# Reshaping a nanobody's interface with a bacteriocin immunity protein

The target is a bacteriocin immunity protein from Lactobacillaceae.

Target sequence: MTKMEPSETLMQAIHTASQDEKVRSNSELMAILVKSAKQLKSTNNYHQVAADLNKSLQFWGMGHTDGPAAIDTLYQATINDTHGRAYQKLPTGLN

Starting nanobody, numbered sequentially along the chain: QVKLEESGGGSVQAGGSLRLSCAASGHISSDVVMGWFRQVPGKEREGVARILRRDGLTWYADSVRDRFTISQDNAKNTVYLQMNSLKLEDTAIYYCTLTHPAGIFSRLAGYVWGQGTQVTVSS

Structure prediction before any mutation:
Amino acid sequence: MTKMEPSETLMQAIHTASQDEKVRSNSELMAILVKSAKQLKSTNNYHQVAADLNKSLQFWGMGHTDGPAAIDTLYQATINDTHGRAYQKLPTGLN
Amino acid sequence: QVKLEESGGGSVQAGGSLRLSCAASGHISSDVVMGWFRQVPGKEREGVARILRRDGLTWYADSVRDRFTISQDNAKNTVYLQMNSLKLEDTAIYYCTLTHPAGIFSRLAGYVWGQGTQVTVSS
Repeated sequence: MTKMEPSETLMQAIHTASQDEKVRSNSELMAILVKSAKQLKSTNNYHQVAADLNKSLQFWGMGHTDGPAAIDTLYQATINDTHGRAYQKLPTGLN
Repeated sequence: QVKLEESGGGSVQAGGSLRLSCAASGHISSDVVMGWFRQVPGKEREGVARILRRDGLTWYADSVRDRFTISQDNAKNTVYLQMNSLKLEDTAIYYCTLTHPAGIFSRLAGYVWGQGTQVTVSS
């Protein structure tokens, strides 16, 4: 079993999200993903790339209530790398 | 069991101003996103303005940028939407919302919604 380095894991997550049909048809999301992938290839600081990607997706998500599930998957991965687990909990009072 | 109570809606002539308020009751964390969505009958709900409570990061729809301002009073668990230079197309039901940032992409399933307040702009 091949171990993946954190930057390779992040690159794979970006690639996976970019293959989703709803993501590919959205030029704003694709621009965010392409920018993050380029940054990841040009630097070894994957924490900074994950933080920047998290903020870009969060900002986009503030305006898009029906964002593709593939984007949420990528977003959750960036939360674990950037902000710890506090952002993973949902408010109480919901089903 | 967080509940949202909106106020400040009503009727106003084009070019006028209104200020919406939304108070959250119950236990809320400092790590939530609050704001407004609006709905014109027969159309889907659209985001208007949202604020991340922890660091004050704001987002605005392009159609309201430079006319609307969202702000917060965290001591009162309240957010405000100052709506200036109102246009006929701003007529809608405005819903206050709250969600945890991790749930921002929950397709509304993880959002808390107020009952809505009518804003009507007339010529």

Every structure and binding effect described here is a computational prediction, and none has been measured.

## CDR3 and the target surface from W60 to Y75

The first mutant combines D31E in CDR1 with F105N in CDR3. Compared with the starting nanobody, its predicted binding is far worse. Binder D31 has no stable contact with the target, whereas F105 lies against target W60, G61, I71, D72 and Y75. The mutant cannot be placed on the target with confidence. Trading a broad aromatic ring for a small polar amide is the likelier cause, although the two changes are not tested apart.

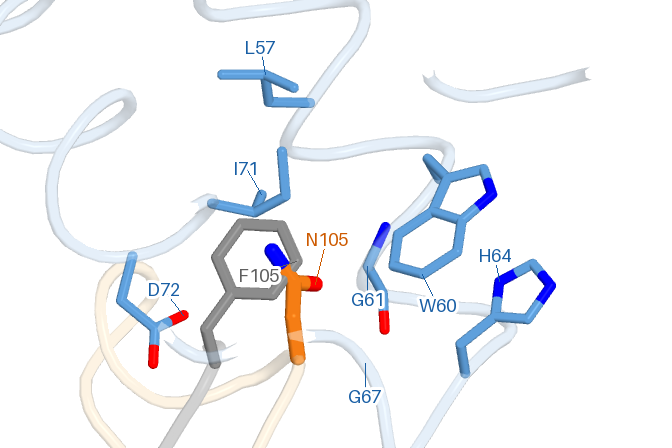
F105N is shown with target residues including W60, G61, I71 and D72, with the old side chain in gray, the new one in orange and the target in blue. Each close-up shows one of several predicted models, with close polar atoms joined by dashes; the text follows the consensus of the predictions, so the two can differ.

Engineered into the current lead, still the starting sequence, R107L is predicted to loosen binding sharply. R107 in CDR3 rests against target D66, and with leucine no reliable binding mode emerges. As the only change, it shows that this position matters. A long, positively charged side chain plausibly suits the acidic target loop better than a short hydrocarbon does.

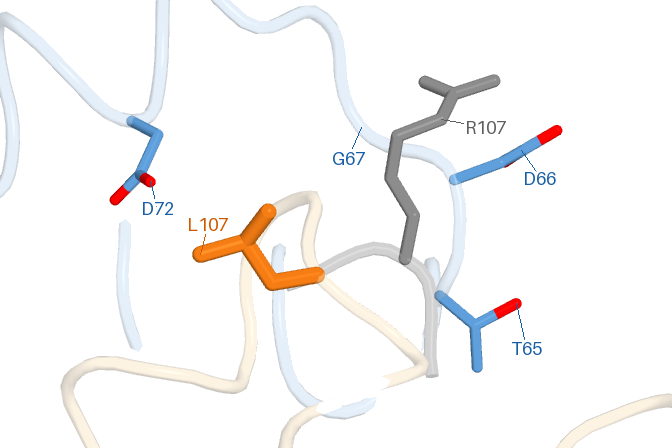
R107L, laid onto the earlier design's pose, is shown with target T65, D66, G67 and D72.

A single change is made in CDR3, Y111D, and the computed outcome is a decline in binding. Neither tyrosine nor aspartate touches the target consistently, and binder L57 even gains a contact with target M62. The contacts do not explain the loss, though the tyrosine may help support the loop.

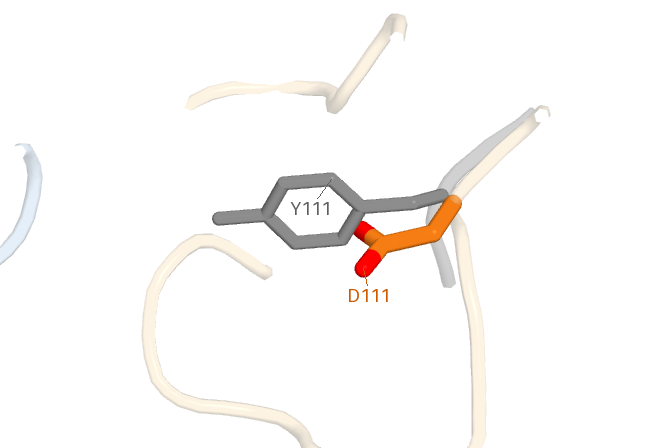
Y111D is shown with no target residue close enough to be drawn.

## CDR2 and its neighbours around target M62

For T58I in CDR2, the prediction is a gain of affinity. Old and new side chains alike only graze target F59. The difference appears nearby, where binder V33 and L57 now both lean on target M62. Isoleucine keeps threonine's branched shape without its hydroxyl, and may settle CDR2 against this hydrophobic patch. That reading is tentative, since the L57 contact also appeared with Y111D. T58I is carried forward in the current lead.

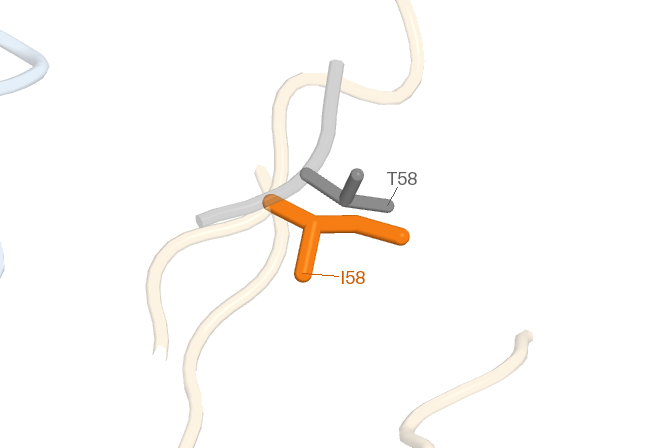
T58I is shown with no target residue near enough to appear.

The mutant with W59T in CDR2 and P101G in CDR3 shows much poorer modelled binding. In the lead, W59 covers target F59, M62 and G63, while the backbone of P101 hydrogen-bonds to target Y75. The mutant has no dependable placement. Threonine offers little of the indole's surface, and glycine frees a backbone that proline restrains, so either change could be responsible.

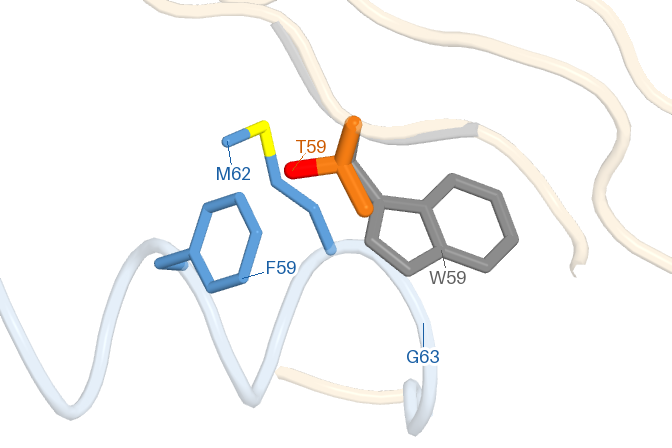
W59T, overlaid on the earlier design's pose, is shown with target F59, M62 and G63.

Against the current lead, the CDR2 pair L52I and L57R is predicted to be far worse. Binder L52 only brushes target Q58, but binder L57 sits on target F59 and M62. No convincing complex is found after the changes. Placing a charged arginine on those nonpolar side chains seems the greater disturbance, though isoleucine's different branching may also contribute.

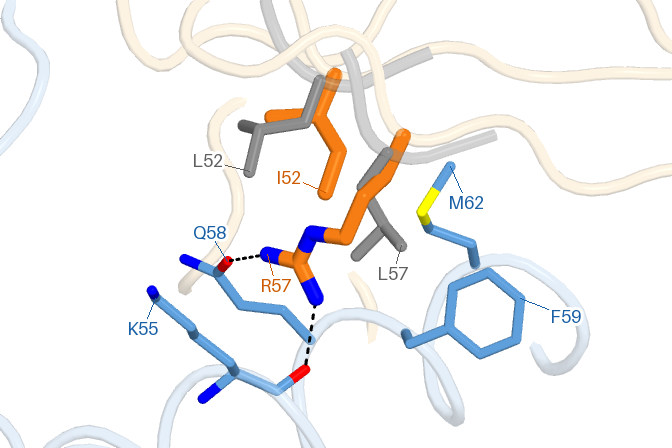
L57R and L52I are shown with target K55, Q58, F59 and M62.

## The CDR3 flanks and the rim near target K55 and Q58

Introducing I28T in CDR1 and P101Q in CDR3 is predicted to leave binding about the same. Position 28 makes no lasting contact in either form. Q101 keeps the backbone hydrogen bond to target Y75 and adds a side-chain bond to target Q58. The binder shifts, and its I104 moves from target Y75 to Q58. Proline is evidently replaceable here, but a new hydrogen bond need not bring a net gain. Neither change is kept.

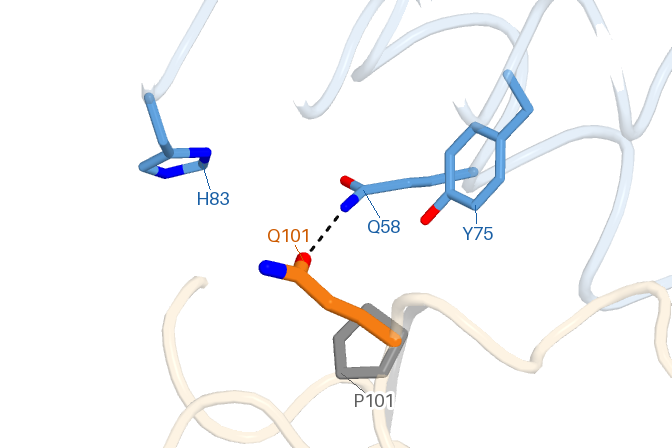
P101Q is shown with target Q58, Y75 and H83.

The next mutant carries T99K and Y111R, both in CDR3, and the computed outcome is a steep decline. In the lead, T99 has no steady partner on the target and Y111 only skims target T65. The mutant yields no trustworthy pose, which such sparse contacts cannot explain. Long, charged side chains at both ends of CDR3 may disturb how the loop sits on its framework.

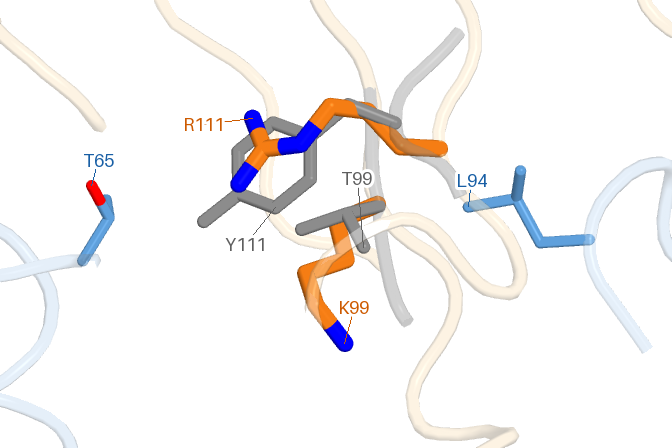
Y111R and T99K, laid onto the earlier design's pose, are shown with target T65 and L94.

For L52Y with D55E in CDR2, the prediction is a large loss of affinity. Binder L52 is at the fringe of target Q58. Binder D55, which forms a salt bridge with target K55 in the starting design, hardly reaches it in the current lead. Both replacements are larger and might crowd this edge, but the mutant's position on the target is too uncertain to tell.

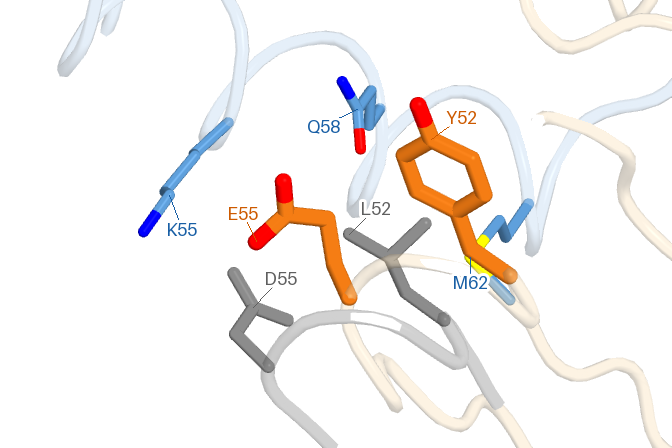
L52Y and D55E are shown with target K55, Q58 and M62.

## The aromatic side chains of the binding face

The CDR3 mutant with F105W and Y111W shows far poorer predicted binding. W105 retains the phenylalanine's partners and also reaches target L57 and G67. W111 now rests on target T65, and framework F37 meets target G63 and H64. However, the binder shifts and loses the backbone hydrogen bonds from P101 to target Y75, from A102 to target Q76 and from R107 to target T65. The bulkier rings appear to buy extra contact at the cost of the loop's alignment.

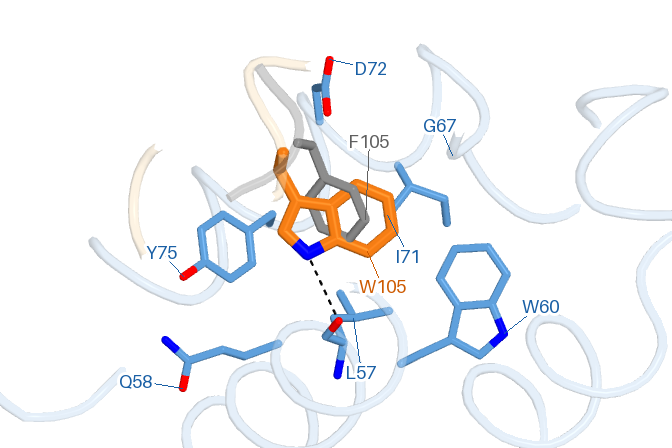
F105W is shown with target residues including L57, W60, G67, I71, D72 and Y75.

With W59I in CDR2 and L108F in CDR3, modelled binding is far worse than that of the current lead. I59 still touches target F59, M62 and G63, and F108 meets target T65 just as leucine does. The pose moves, giving binder R50 a hydrogen bond to the backbone of target G61 and bringing binder L52 onto target M62. Meanwhile, I104 leaves target Y75 and R107 loses its backbone bond with target T65. Keeping the same neighbours does not guarantee the same fit, and either change could drive the shift.

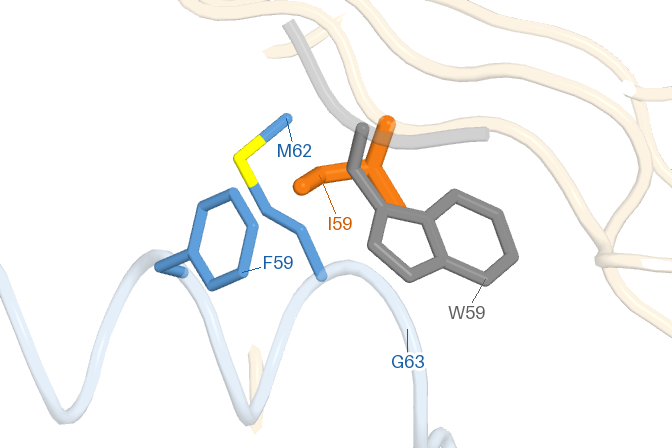
W59I is shown with target F59, M62 and G63.

Built into the current lead, I28T in CDR1 and F105Y in CDR3 are predicted to tighten binding. T28 stays clear of the target. Y105 preserves the ring's contacts with target W60, G61, I71, D72 and Y75, extends to target L57 and G67, and hydrogen-bonds to the backbone of target L57 and G61. The binder adjusts, with I104 exchanging target Y75 for Q58.

The tyrosine is the more plausible source of the gain, although it is not tested alone. Its hydroxyl can satisfy backbone polar groups within a largely hydrophobic site while adding little bulk. Both changes join T58I in the current lead.

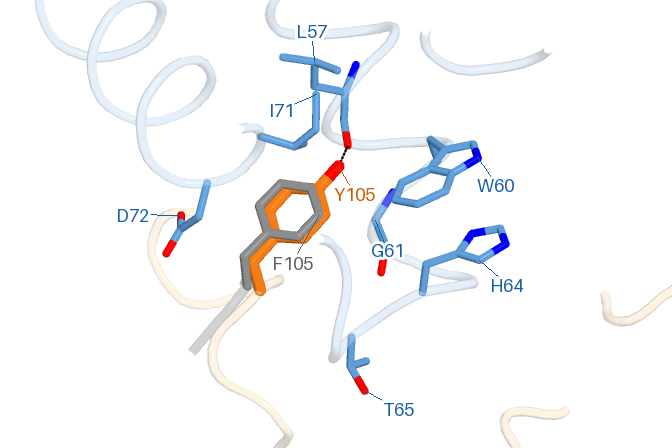
F105Y is shown with target residues including L57, W60, G61, I71 and D72.

## CDR3 and the surface around target Y75 and H83

The changes D31N in CDR1 and P101E in CDR3 are made together, and the computed outcome is essentially no change in binding. Position 31 remains out of contact. E101 holds the backbone bond to target Y75 and adds a hydrogen bond to target H83, while binder L57 picks up target Q58. A carboxylate must shed water to make such a bond, which may offset the benefit. The lead stays as it is.

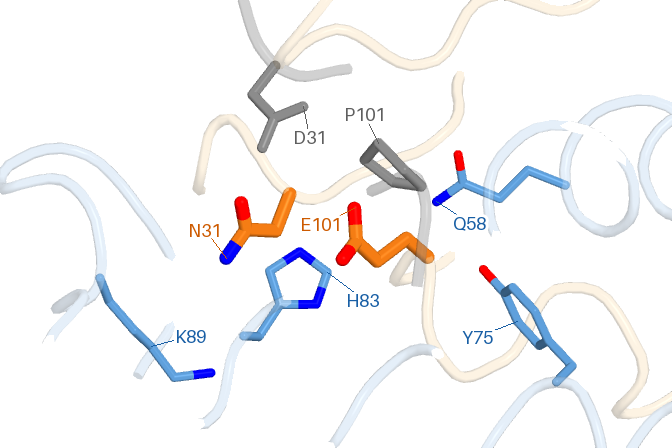
P101E and D31N are shown with target Q58, Y75, H83 and K89.

For P101A with I104L in CDR3, the prediction is a large drop in affinity. Locally little differs: A101 keeps the backbone bond to target Y75, and L104 touches target Q58, G61 and M62 as isoleucine does. Yet the binder moves, and R107 loses both its backbone bond with target T65 and its contact with target D66. Altered branching at 104 or greater flexibility at 101 may pull this part of the loop out of place.

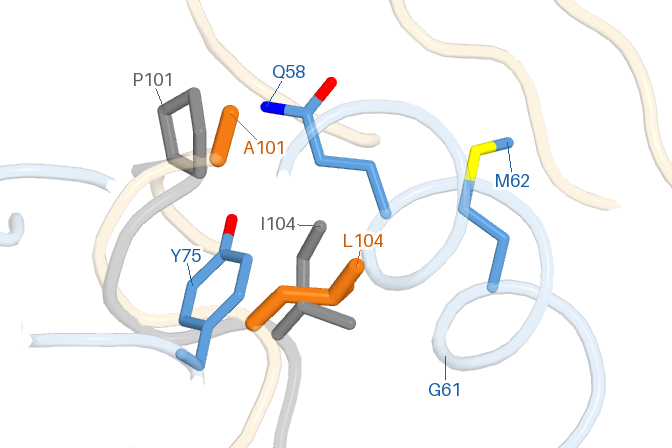
I104L and P101A are shown with target Q58, G61, M62 and Y75.

The mutant with P101Y and Y105M in CDR3 shows poorer modelled binding. Y101 keeps the backbone bond to target Y75 and gains packing against target I79 and Y87. M105 still meets target W60, G61, I71, D72 and Y75, but it no longer reaches target L57 or G67 and lacks the tyrosine's hydrogen bonds. The loss at 105 probably outweighs any benefit at 101.

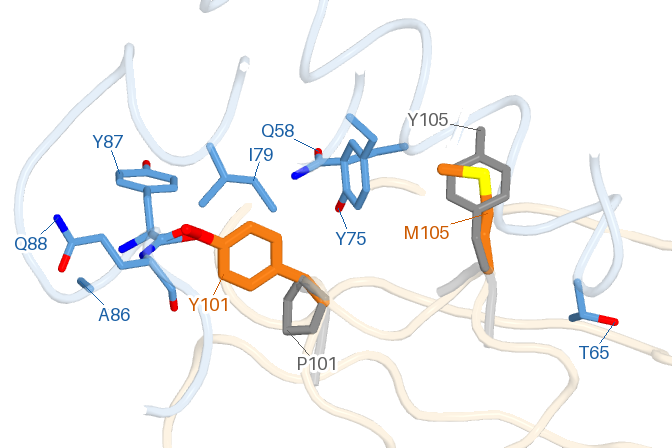
Y105M and P101Y are shown with target residues including Q58, T65, Y75, I79 and Y87.

Relative to the current lead, L52F in CDR2 with P101E in CDR3 is predicted to bind better. Where leucine only grazes target K55, Q58 and M62, F52 packs against target Q58. E101 hydrogen-bonds to that same glutamine and to target H83, lies against target I79 and H83, and retains the backbone bond to target Y75. Binder L57 also gains target Q58, while I104 loses target M62.

Because P101E gave no gain alongside D31N, the phenylalanine may be what makes the difference, perhaps by holding target Q58 where the glutamate can reach it. L52F is not tested alone, so the credit belongs to the pair. Both changes enter the current lead.

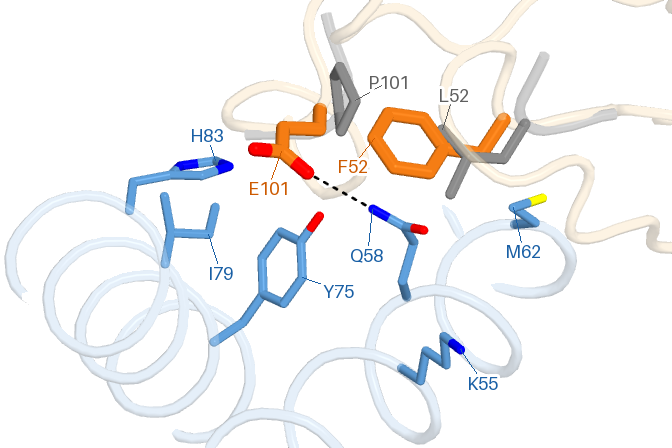
P101E and L52F are shown with target K55, Q58, M62, Y75, I79 and H83.

## The crest of CDR3 and its CDR2 neighbour

Placed in the current lead, the CDR3 change I104V is predicted to weaken binding severely. I104 fits against target Q58 and G61, and the valine mutant has no well-defined bound position. Valine is shorter by just a methylene group. With no other change to blame, the result suggests that this site demands isoleucine's reach and shape.

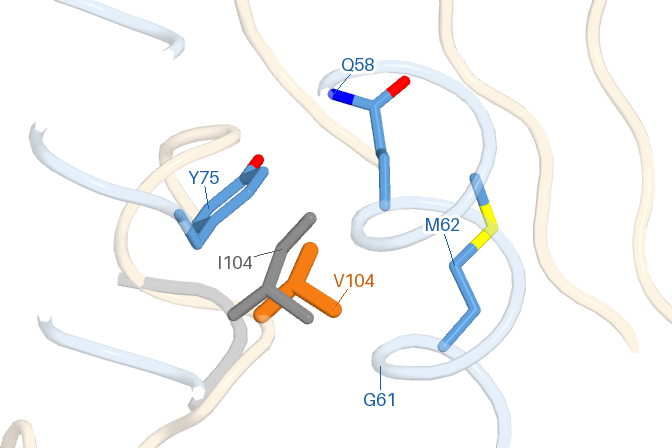
I104V, overlaid on the earlier design's pose, is shown with target Q58, G61, M62 and Y75.

Another mutant pairs R50Y in CDR2 with Y105L in CDR3, and the computed outcome is a large decline. R50 lies along target M62 and hydrogen-bonds to its backbone, while Y105 supplies broad packing and bonds to the backbone of target L57 and G61. The mutant cannot be positioned reliably. Tyrosine is a poor stand-in for arginine's flexible hydrogen-bond donor, and leucine has neither ring nor hydroxyl, so both changes may cost something.

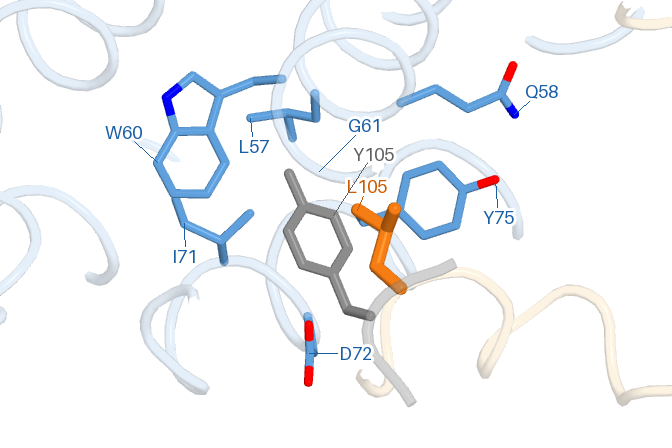
Y105L is shown with target residues including L57, W60, G61, I71, D72 and Y75.

For S29K in CDR1 with A102P in CDR3, the prediction is a large loss of affinity. S29 has no persistent target contact, but the backbone of A102 hydrogen-bonds to target Q76. No credible pose is obtained for the mutant. Proline lacks a backbone amide hydrogen and restricts the chain's geometry, making it the likelier culprit, though the lysine is not ruled out.

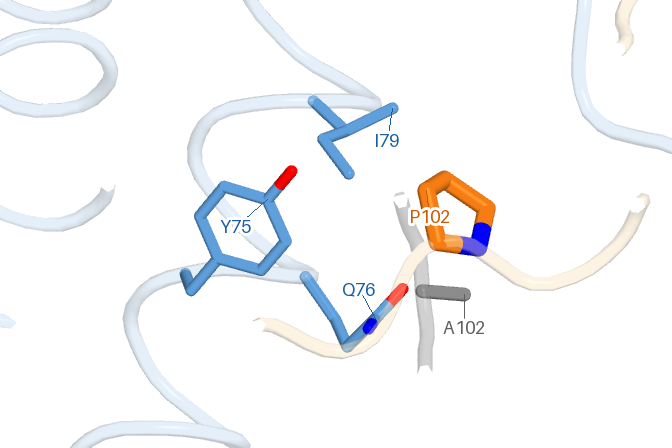
A102P is shown with target Y75, Q76 and I79.

## The assembled interface

The best design overall carries I28T, L52F, T58I, P101E and F105Y. It is predicted to bind far better than the starting nanobody, and its interface is modelled with confidence.

Final nanobody sequence: QVKLEESGGGSVQAGGSLRLSCAASGHTSSDVVMGWFRQVPGKEREGVARIFRRDGLIWYADSVRDRFTISQDNAKNTVYLQMNSLKLEDTAIYYCTLTHEAGIYSRLAGYVWGQGTQVTVSS

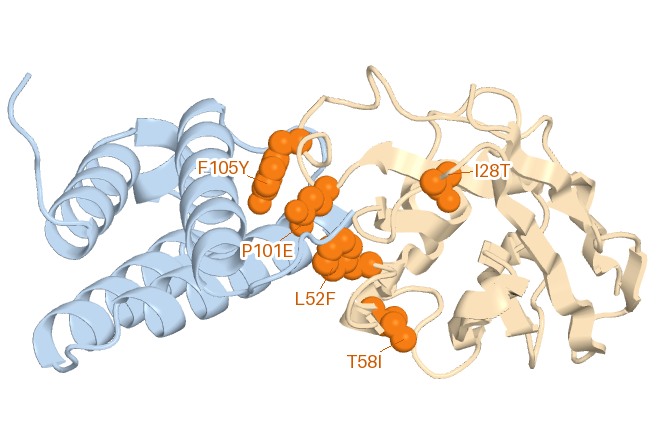
The whole final complex is shown with the target in pale blue, the binder in pale orange and the side chains that differ from the start as orange spheres.

## What this target wants from a binder

The predictions favor tyrosine at binder position 105, with its ring against target W60, G61, I71, D72 and Y75 and hydrogen bonds to the backbone of target L57 and G61. Phenylalanine is workable, whereas every mutant with asparagine, methionine, leucine or tryptophan there fares worse, each alongside a second change. Nearby, single changes support keeping binder I104 against target Q58 and G61, and binder R107 against target D66. Binder L108 covers target T65.

Around target F59 and M62, the models favor nonpolar cover from binder V33, L57 and W59, with R50 bonding to the target backbone. Isoleucine at binder position 58 appears to help indirectly. On the polar side, the preferred combination is F52 against target Q58 with E101 bridging target Q58 and H83, while binder R54 also bonds to H83.

The predictions argue against shrinking W59 or I104, putting a charge at binder position 57 or 111, or placing proline at 102, although several of these warnings rest on paired changes. Above all, they favor preserving the CDR3 backbone bonds to target T65, Y75 and Q76, since extra packing does not make up for a loop that slips out of place.